Nanobody design against an Amycolatopsis SRPBCC domain-containing protein

Target, an SRPBCC domain-containing protein from Amycolatopsis: MPYPPERLWAFLVSKEGAEIWLGPGAELPRERGAVYETANGTTGEIRSFHEGDRIRLTWRPKDWDHDSTMQVTVSGTGQKSTLRFHQEWLSGPEERAGQRAYWKDVTERVVAALAER

Starting nanobody, numbered sequentially along the chain: QVQLVESGGGSVQAGGSLRLSCAASGYTSSIFVMGWFRQAPGKEREGVAALFTFSRYTYYADSVKGRFTVSLDNAKNTVYLQMNSLKPEDTALYYCAAALFYAGSMLSPENYDYWGQGTQVTVSA

Co-folded model of the target and the binder:
Amino acid sequence: MPYPPERLWAFLVSKEGAEIWLGPGAELPRERGAVYETANGTTGEIRSFHEGDRIRLTWRPKDWDHDSTMQVTVSGTGQKSTLRFHQEWLSGPEERAGQRAYWKDVTERVVAALAER
Amino acid sequence: QVQLVESGGGSVQAGGSLRLSCAASGYTSSIFVMGWFRQAPGKEREGVAALFTFSRYTYYADSVKGRFTVSLDNAKNTVYLQMNSLKPEDTALYYCAAALFYAGSMLSPENYDYWGQGTQVTVSA
Repeated sequence: MPYPPERLWAFLVSKEGAEIWLGPGAELPRERGAVYETANGTTGEIRSFHEGDRIRLTWRPKDWDHDSTMQVTVSGTGQKSTLRFHQEWLSGPEERAGQRAYWKDVTERVVAALAER
Repeated sequence: QVQLVESGGGSVQAGGSLRLSCAASGYTSSIFVMGWFRQAPGKEREGVAALFTFSRYTYYADSVKGRFTVSLDNAKNTVYLQMNSLKPEDTALYYCAAALFYAGSMLSPENYDYWGQGTQVTVSA
């Protein structure tokens, strides 16, 4: 992304940014063990929060019978940054393909939102 | 406040092709995902294909992968399902659906907020 990692991180953890990648109505907690719920019923818990670097959390949409673990990482130098989503404990190939498509779409929405600023 | 209208259904011999259309109207800019579903007599409604409206990334059920293609024409607010190499097992009522949010399953009908009336596809041997 053509943005400093600090700018990308600040947006990602903002209310507006969190609503893009976690879901509508989301407020991203910072404390280990804190829980969140989105307006569309996704729930989870913060596992680790490393300011400016990465967040690890559980991620369970309302219709799933299992949790997953997701990690969001921001890296880069100068005027360039990378946003990475990595998800574990998915139930099979169809769920993995769906989640890959979702995180790619989210990434494009974050880029578009930052470009408007 | 989204309305969906399917068209393009019909009868075709096995191996043939059909193209379904779904015209969306109303608050179409709020749609996150467009999906195609089908229901054969005596069976549950099942997901066929879906598309994220912003990125255009697509997802397919294994049973149709390589044969069906979903696409979106933003200018016409219309999603298409191109169905090639049709089989008798593809015979069903096909529904267009729209979701305002992603809920972790693109092919689960309970995650879609708006539905069309359906268009019949019949594939003869």

All structures and outcomes here are computed predictions, not measurements, and real binding may differ.

Step 1. With Phe52Tyr in CDR2 and Phe101Tyr in CDR3, the nanobody is predicted to bind about as tightly as the starting design. Tyr52 rests against target Ala101, Tyr102 and Asp105, just as the phenylalanine does, while Tyr101 keeps target Pro24 but loses Asn40. Elsewhere, binder Thr53 and the Phe32 backbone gain hydrogen bonds to target Arg109, binder Tyr102 reaches target Pro61, and binder Tyr59 leaves target Glu94. The added hydroxyls seem tolerated, with no net benefit as a pair. The starting sequence remains the working design.

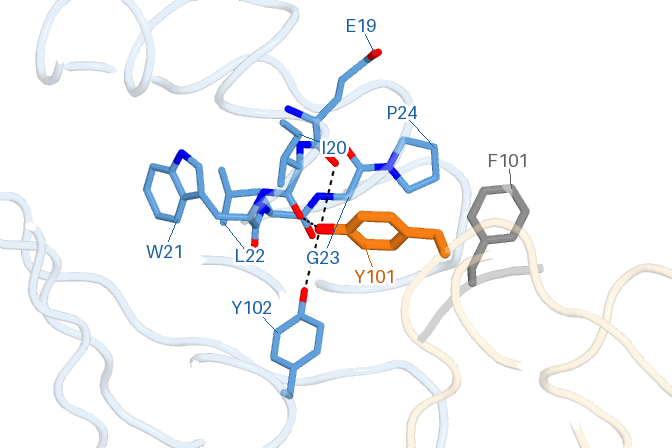
Phe101Tyr, with the old side chain in gray, the new one in orange and target residues, including Trp21, Pro24 and Tyr102, in blue. Here and below, any dashes link polar atoms that lie close in one sampled model; the text counts only contacts that most of the models share.

Step 2. According to the structural model, Gly104Ile with Met106Gln, both in CDR3, greatly decreases binding to the target. In the working design, the Gly104 backbone hydrogen-bonds to target Trp64, and Met106 only grazes target Gly98. The variant cannot be placed reliably, so its contacts are unknown. A branched isoleucine may not fit where glycine brings the backbone close to the target, but its effect cannot be separated from that of Gln106. Neither replacement is kept.

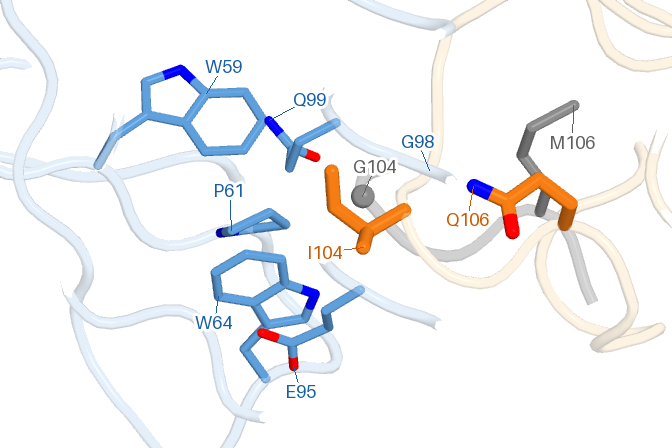
Gly104Ile and Met106Gln, with target Trp59, Pro61, Trp64, Gly98 and Gln99.

Step 3. Against the target, Phe54Gln in CDR2 with Gly104Trp makes for a far worse predicted binder. Phe54 normally lies along a target helix, covering Glu108, Arg109 and Ala112, while Gly104 meets the target loop at Trp64. No trustworthy arrangement of the complex emerges for the variant. Losing aromatic cover on the helix and crowding the loop with an indole are both plausible causes. The working design is unchanged.

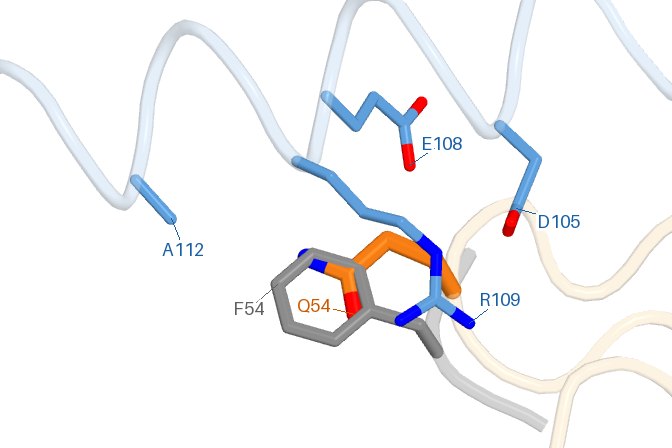
Phe54Gln, with target Asp105, Glu108, Arg109 and Ala112.

Step 4. Introducing Phe52Glu and the CDR3 replacement Ser105Asn is expected to lower binding sharply. Phe52 sits on the target helix at Ala101, Tyr102 and Asp105, whereas binder Ser105 makes only glancing contact with target Trp64. The model finds no dependable position for this variant. A glutamate at 52 would remove the ring and bring a negative charge near target Asp105, a likely penalty, although the asparagine may contribute. Both are dropped.

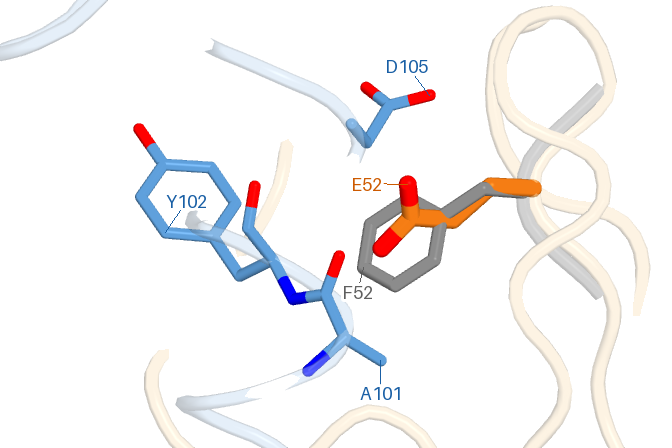
Phe52Glu, with the variant overlaid on the earlier design's pose beside target Ala101, Tyr102 and Asp105.

Step 5. The complex between the target and the CDR2 variant carrying Ser55His and Tyr57His is predicted to be far less tight than that of the working design. Ser55 hydrogen-bonds to target Asp105 through both backbone and hydroxyl. Tyr57 lies over target Ala101, Lys104 and Asp105 and hydrogen-bonds to Glu108. With the histidines, the placement of the nanobody becomes uncertain. Histidine can donate hydrogen bonds, but it is bulkier than serine and shorter than tyrosine, so it may reproduce neither geometry. The pair is set aside.

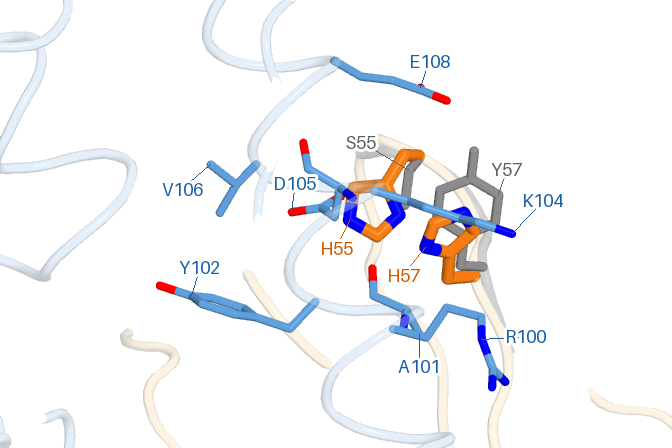
Ser55His and Tyr57His, overlaid on the earlier design's pose, with target Ala101, Lys104, Asp105 and Glu108.

Step 6. According to the structural model, Met106Leu increases binding to the target. Leucine, like methionine, only brushes target Gly98, so direct contact does not explain the gain. The new interaction is next door, where binder Ser105 forms a hydrogen bond to target Asp63. Leucine is similarly hydrophobic but less flexible, and it may help settle this stretch of CDR3 against the target loop. Met106Leu enters the working design.

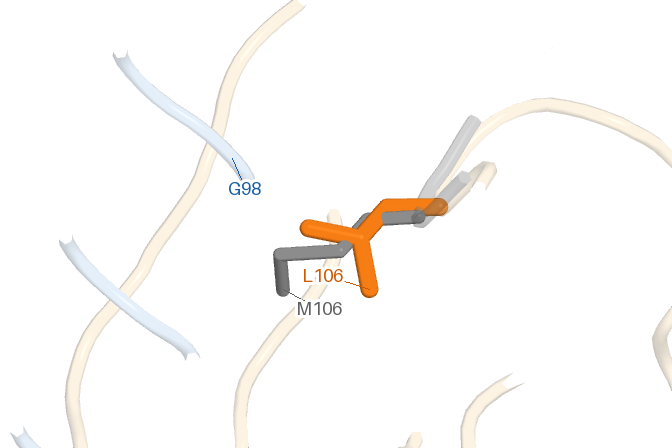
Met106Leu beside target Gly98.

Step 7. Tyr102Ile with Ala103Leu, in CDR3, makes for a worse binder in the prediction. Binder Tyr102 nestles against target Trp59, Gln99 and Tyr102, hydrogen-bonding to Gln99 through its side chain and to Asn40 through its backbone. Isoleucine retains only a faint contact with target Tyr102. Leu103 does more than the alanine, which just skims target Pro61, Lys62 and Asp63, and fits against target Thr42, Trp59, Pro61 and Tyr102. Binder Tyr59, Leu106 and Glu110 also gain contacts, but the bond from Gly104 to target Trp64 disappears. The added packing apparently fails to make up for the lost ring and hydrogen bonds, and neither replacement is retained.

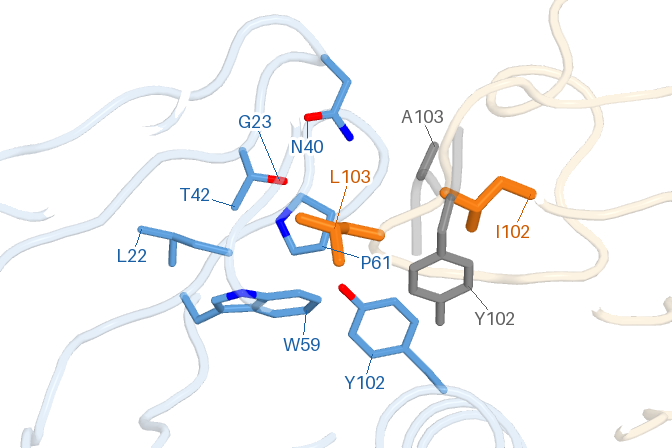
Tyr102Ile and Ala103Leu, with target Asn40, Thr42, Trp59, Pro61 and Tyr102.

Step 8. Introducing Ser55Gln is predicted to lower binding severely. The serine's close hydrogen bonding to target Asp105 gives way to a complex with no well-defined arrangement. As a lone replacement, this shows that a change at 55 can cause a loss of the kind seen in step 5. Polarity is evidently not enough, and glutamine is probably too long to bond to the aspartate while the backbone stays close. Ser55 stays.

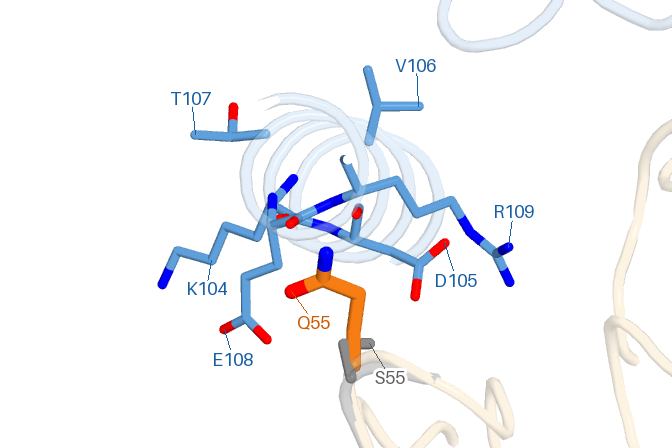
Ser55Gln, overlaid on the earlier design's pose, with target Lys104, Asp105, Glu108 and Arg109.

Step 9. The Arg56Gly variant is modelled to bind about as tightly as the working design. Although it lies between binder Ser55 and Tyr57, position 56 has no consistent contact with the target as either arginine or glycine, which probably explains the tolerance. The hydrogen bond from binder Ser105 to target Asp63 is lost at no evident cost, a reason not to credit that bond alone for step 6. The working design keeps Arg56.

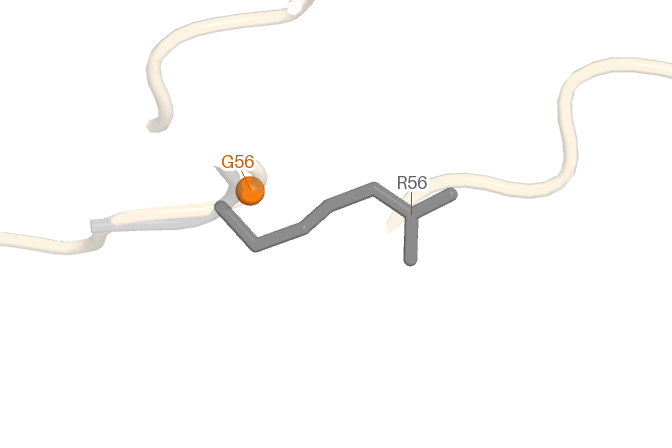
Arg56Gly, with no target residue near enough to be drawn.

Step 10. According to the structural model, Phe54Gln with Asn111Asp in CDR3 decreases binding. Gln54 still touches target Arg109 and now meets Asp105, including through a backbone hydrogen bond, but it gives up Glu108 and Ala112. Binder Tyr57 loses its hold on target Lys104, Asp105 and Glu108, while binder Thr53 gains a bond to target Arg109. At 111, a hydrogen bond to target Asp63 is exchanged for a salt bridge with Lys62, which leaves the new carboxylate close to that of Asp63. Weaker helix packing and charge repulsion could each outweigh the gains. Neither replacement goes forward.

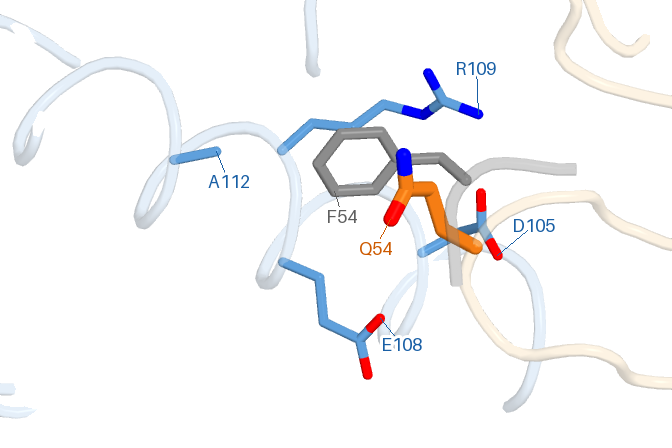
Phe54Gln beside target Asp105, Glu108, Arg109 and Ala112.

Step 11. Against the target, Phe101Tyr with Ala103Tyr makes for a better predicted binder. Tyr101 preserves the phenylalanine's contacts with target Pro24 and Asn40. Tyr103 lies against target Asn40 and Lys62, where alanine hardly reaches the surface, and a ring with a polar tip is well suited to an amide and a long lysine chain. The new contacts point to position 103, though neither replacement is tested alone. Both join the working design.

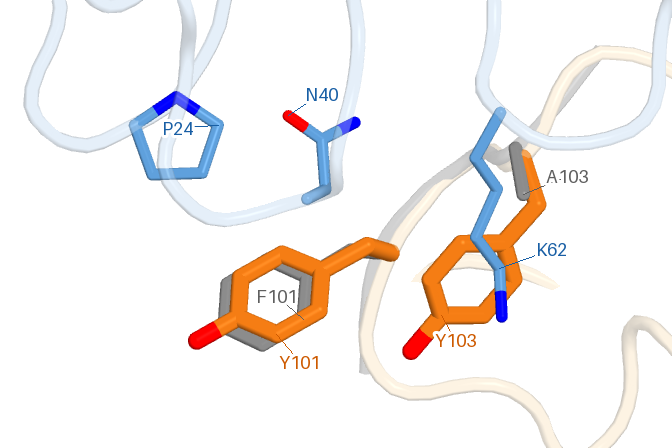
Ala103Tyr and Phe101Tyr, with target Pro24, Asn40 and Lys62.

Step 12. Introducing Ser55Pro is expected to lower binding drastically. In the working design, Ser55 bonds to target Asp105 and also touches Glu108, whereas the proline variant has no reliable placement. Proline lacks both a hydroxyl and a backbone NH, and it restricts the shape of the loop, so it probably cannot engage the aspartate despite being compact. It is not adopted.

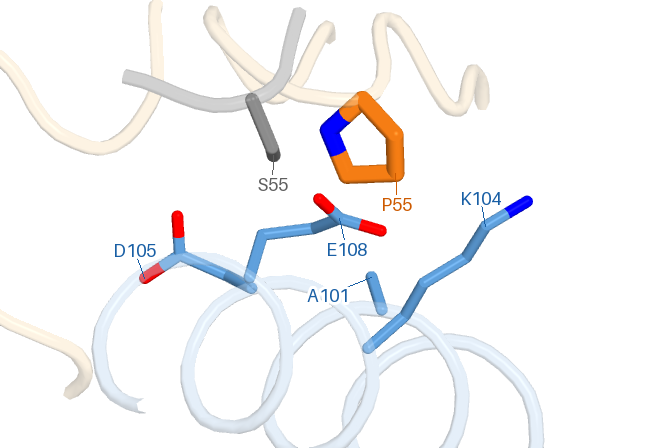
Ser55Pro, with target Ala101, Lys104, Asp105 and Glu108.

Step 13. With Phe52Met and Phe54Met, the nanobody is computed to bind less tightly than the working design. Met52 holds target Ala101 and Tyr102 but loses Asp105. Met54 keeps target Glu108 and Arg109 and trades Ala112 for Asp105, to which its backbone bonds. The neighbours shift too: binder Phe32 moves from target Arg109 to Asp105, binder Tyr57 moves from target Lys104 to Ala97 and Gly98, and binder Ser55 sits less snugly on target Asp105. Flat rings at one or both positions seem to suit this helix better than flexible hydrophobic chains. Both phenylalanines remain.

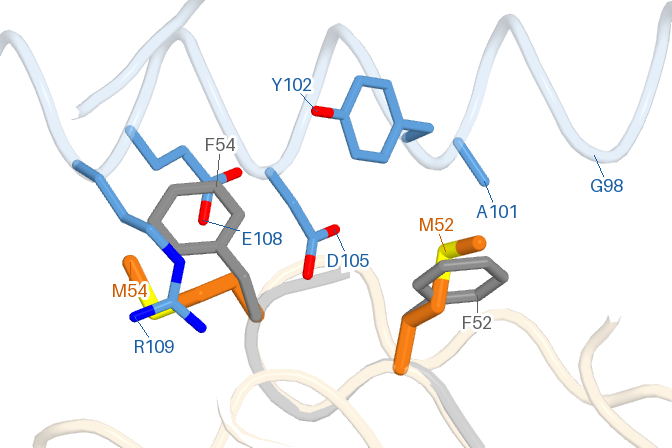
Phe54Met and Phe52Met, with the old binder overlaid on the new pose near target Ala101, Tyr102, Asp105, Glu108 and Arg109.

Step 14. According to the structural model, Val33Ile in CDR1 with Ser108His in CDR3 increases binding. Ser108 scarcely reaches target Asp63, but the longer histidine hydrogen-bonds to it. Binder Tyr103 also gains a backbone-to-backbone bond with that aspartate, while binder Tyr59 loses contact with target Glu94. Position 33 has no persistent target contact before or after. Firmer bonding around Asp63 is the likeliest explanation, although Ile33 could help indirectly through packing within the nanobody. Both replacements are carried forward.

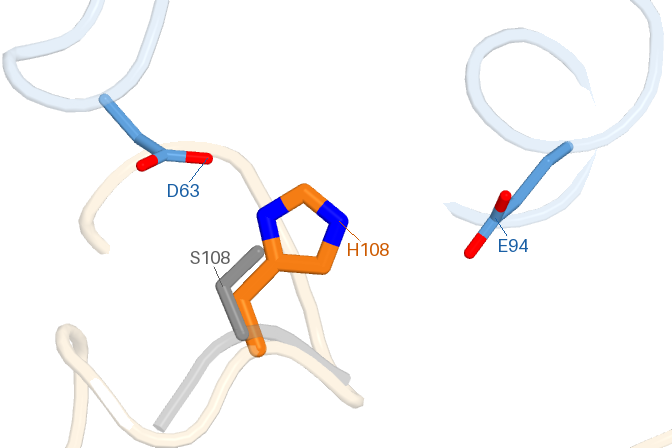
Ser108His, with target Asp63 and Glu94.

Step 15. Ser55Tyr makes for a far worse binder in the model. Tyrosine keeps contact with target Glu108, but the packing and hydrogen bonds to Asp105 all vanish. Its hydroxyl presumably sits too far from the backbone to stand in for that of serine. Together with histidine, glutamine and proline, this suggests that the site needs both a small side chain and hydrogen-bond donors close to the main chain. The working design retains Ser55.

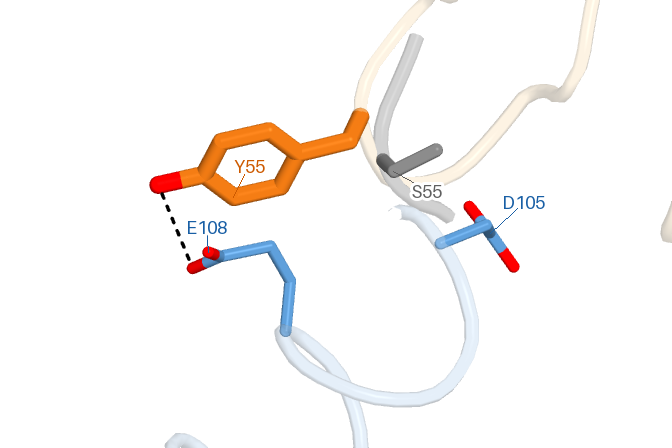
Ser55Tyr, with target Asp105 and Glu108.

Step 16. Introducing Tyr59Asp in CDR2 is predicted to lower binding greatly. Tyr59 leans on target Ala97, whereas aspartate finds no lasting contact. Binder Tyr57 slips from target Lys104 toward Gly98, and binder Tyr102 loses its packing against target Gln99. An unfavorable approach of binder Glu110 to target Asp63 also disappears, without rescuing the variant. The ring may support the interface more widely than its modest contact suggests, and a carboxylate may be unwelcome near target Glu94. Tyr59 is kept.

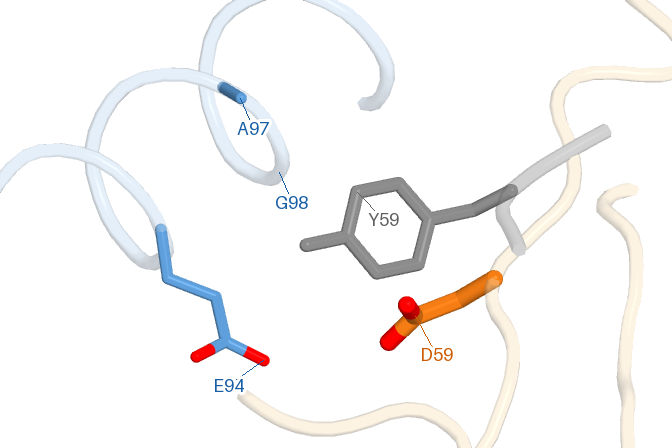
Tyr59Asp, with target Glu94, Ala97 and Gly98.

Step 17. The complex between the target and the Tyr102Leu variant is predicted to be far less tight than that of the working design. Leucine preserves the backbone bond to target Asn40 and the contact with target Tyr102, but no longer engages Gln99. Further along CDR3, Tyr103 leaves target Lys62, Gly104 loses its bond to target Trp64, and Ser105 bonds to target Asp63 through its backbone instead of its side chain. Binder Tyr59 regains target Glu94. As with isoleucine in step 7, an aliphatic side chain seems unable to replace a tyrosine that reaches Gln99 and may brace the loop. The replacement is discarded.

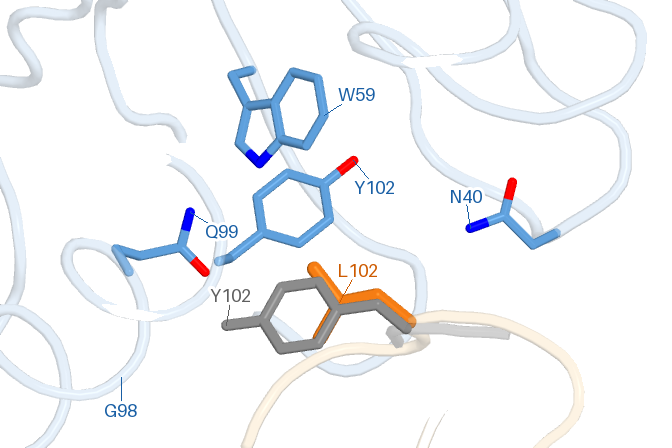
Tyr102Leu, with target Asn40, Trp59, Gly98, Gln99 and Tyr102.

The best design is the one from step 14, which carries Val33Ile, Phe101Tyr, Ala103Tyr, Met106Leu and Ser108His. It is predicted to bind far better than the start, and its interface is modelled with confidence.

Final sequence: QVQLVESGGGSVQAGGSLRLSCAASGYTSSIFIMGWFRQAPGKEREGVAALFTFSRYTYYADSVKGRFTVSLDNAKNTVYLQMNSLKPEDTALYYCAAALYYYGSLLHPENYDYWGQGTQVTVSA

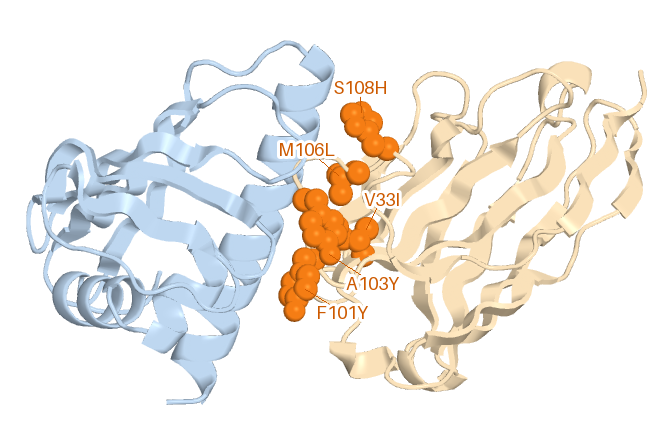
The whole final complex, with the target in pale blue, the binder in pale orange and the side chains that differ from the start as orange spheres.

Along the target helix, the predictions favor aromatic side chains around a small hydrogen-bond donor. Binder Phe32, Phe52, Phe54, Tyr57 and Tyr59 cover the stretch from target Ala97 to Ala112, and binder Ser55 anchors on target Asp105. In CDR3, they favor tyrosine at 102 to reach target Gln99, an aromatic ring at 101 against target Pro24, and probably glycine at 104 beside target Trp64. Every predicted gain includes a change in this loop: leucine at 106 alone and, each as part of a pair, tyrosine at 103 against target Asn40 and Lys62, and histidine at 108, which joins binder Ser105 and Asn111 in bonding to target Asp63.

The predictions argue most clearly against a larger residue or proline at binder position 55, aspartate at 59 and an aliphatic residue at 102. On the weaker evidence of paired replacements, they also disfavor losing the rings at 52 and 54, adding bulk at 104, and placing new negative charge near target Asp63 or Asp105.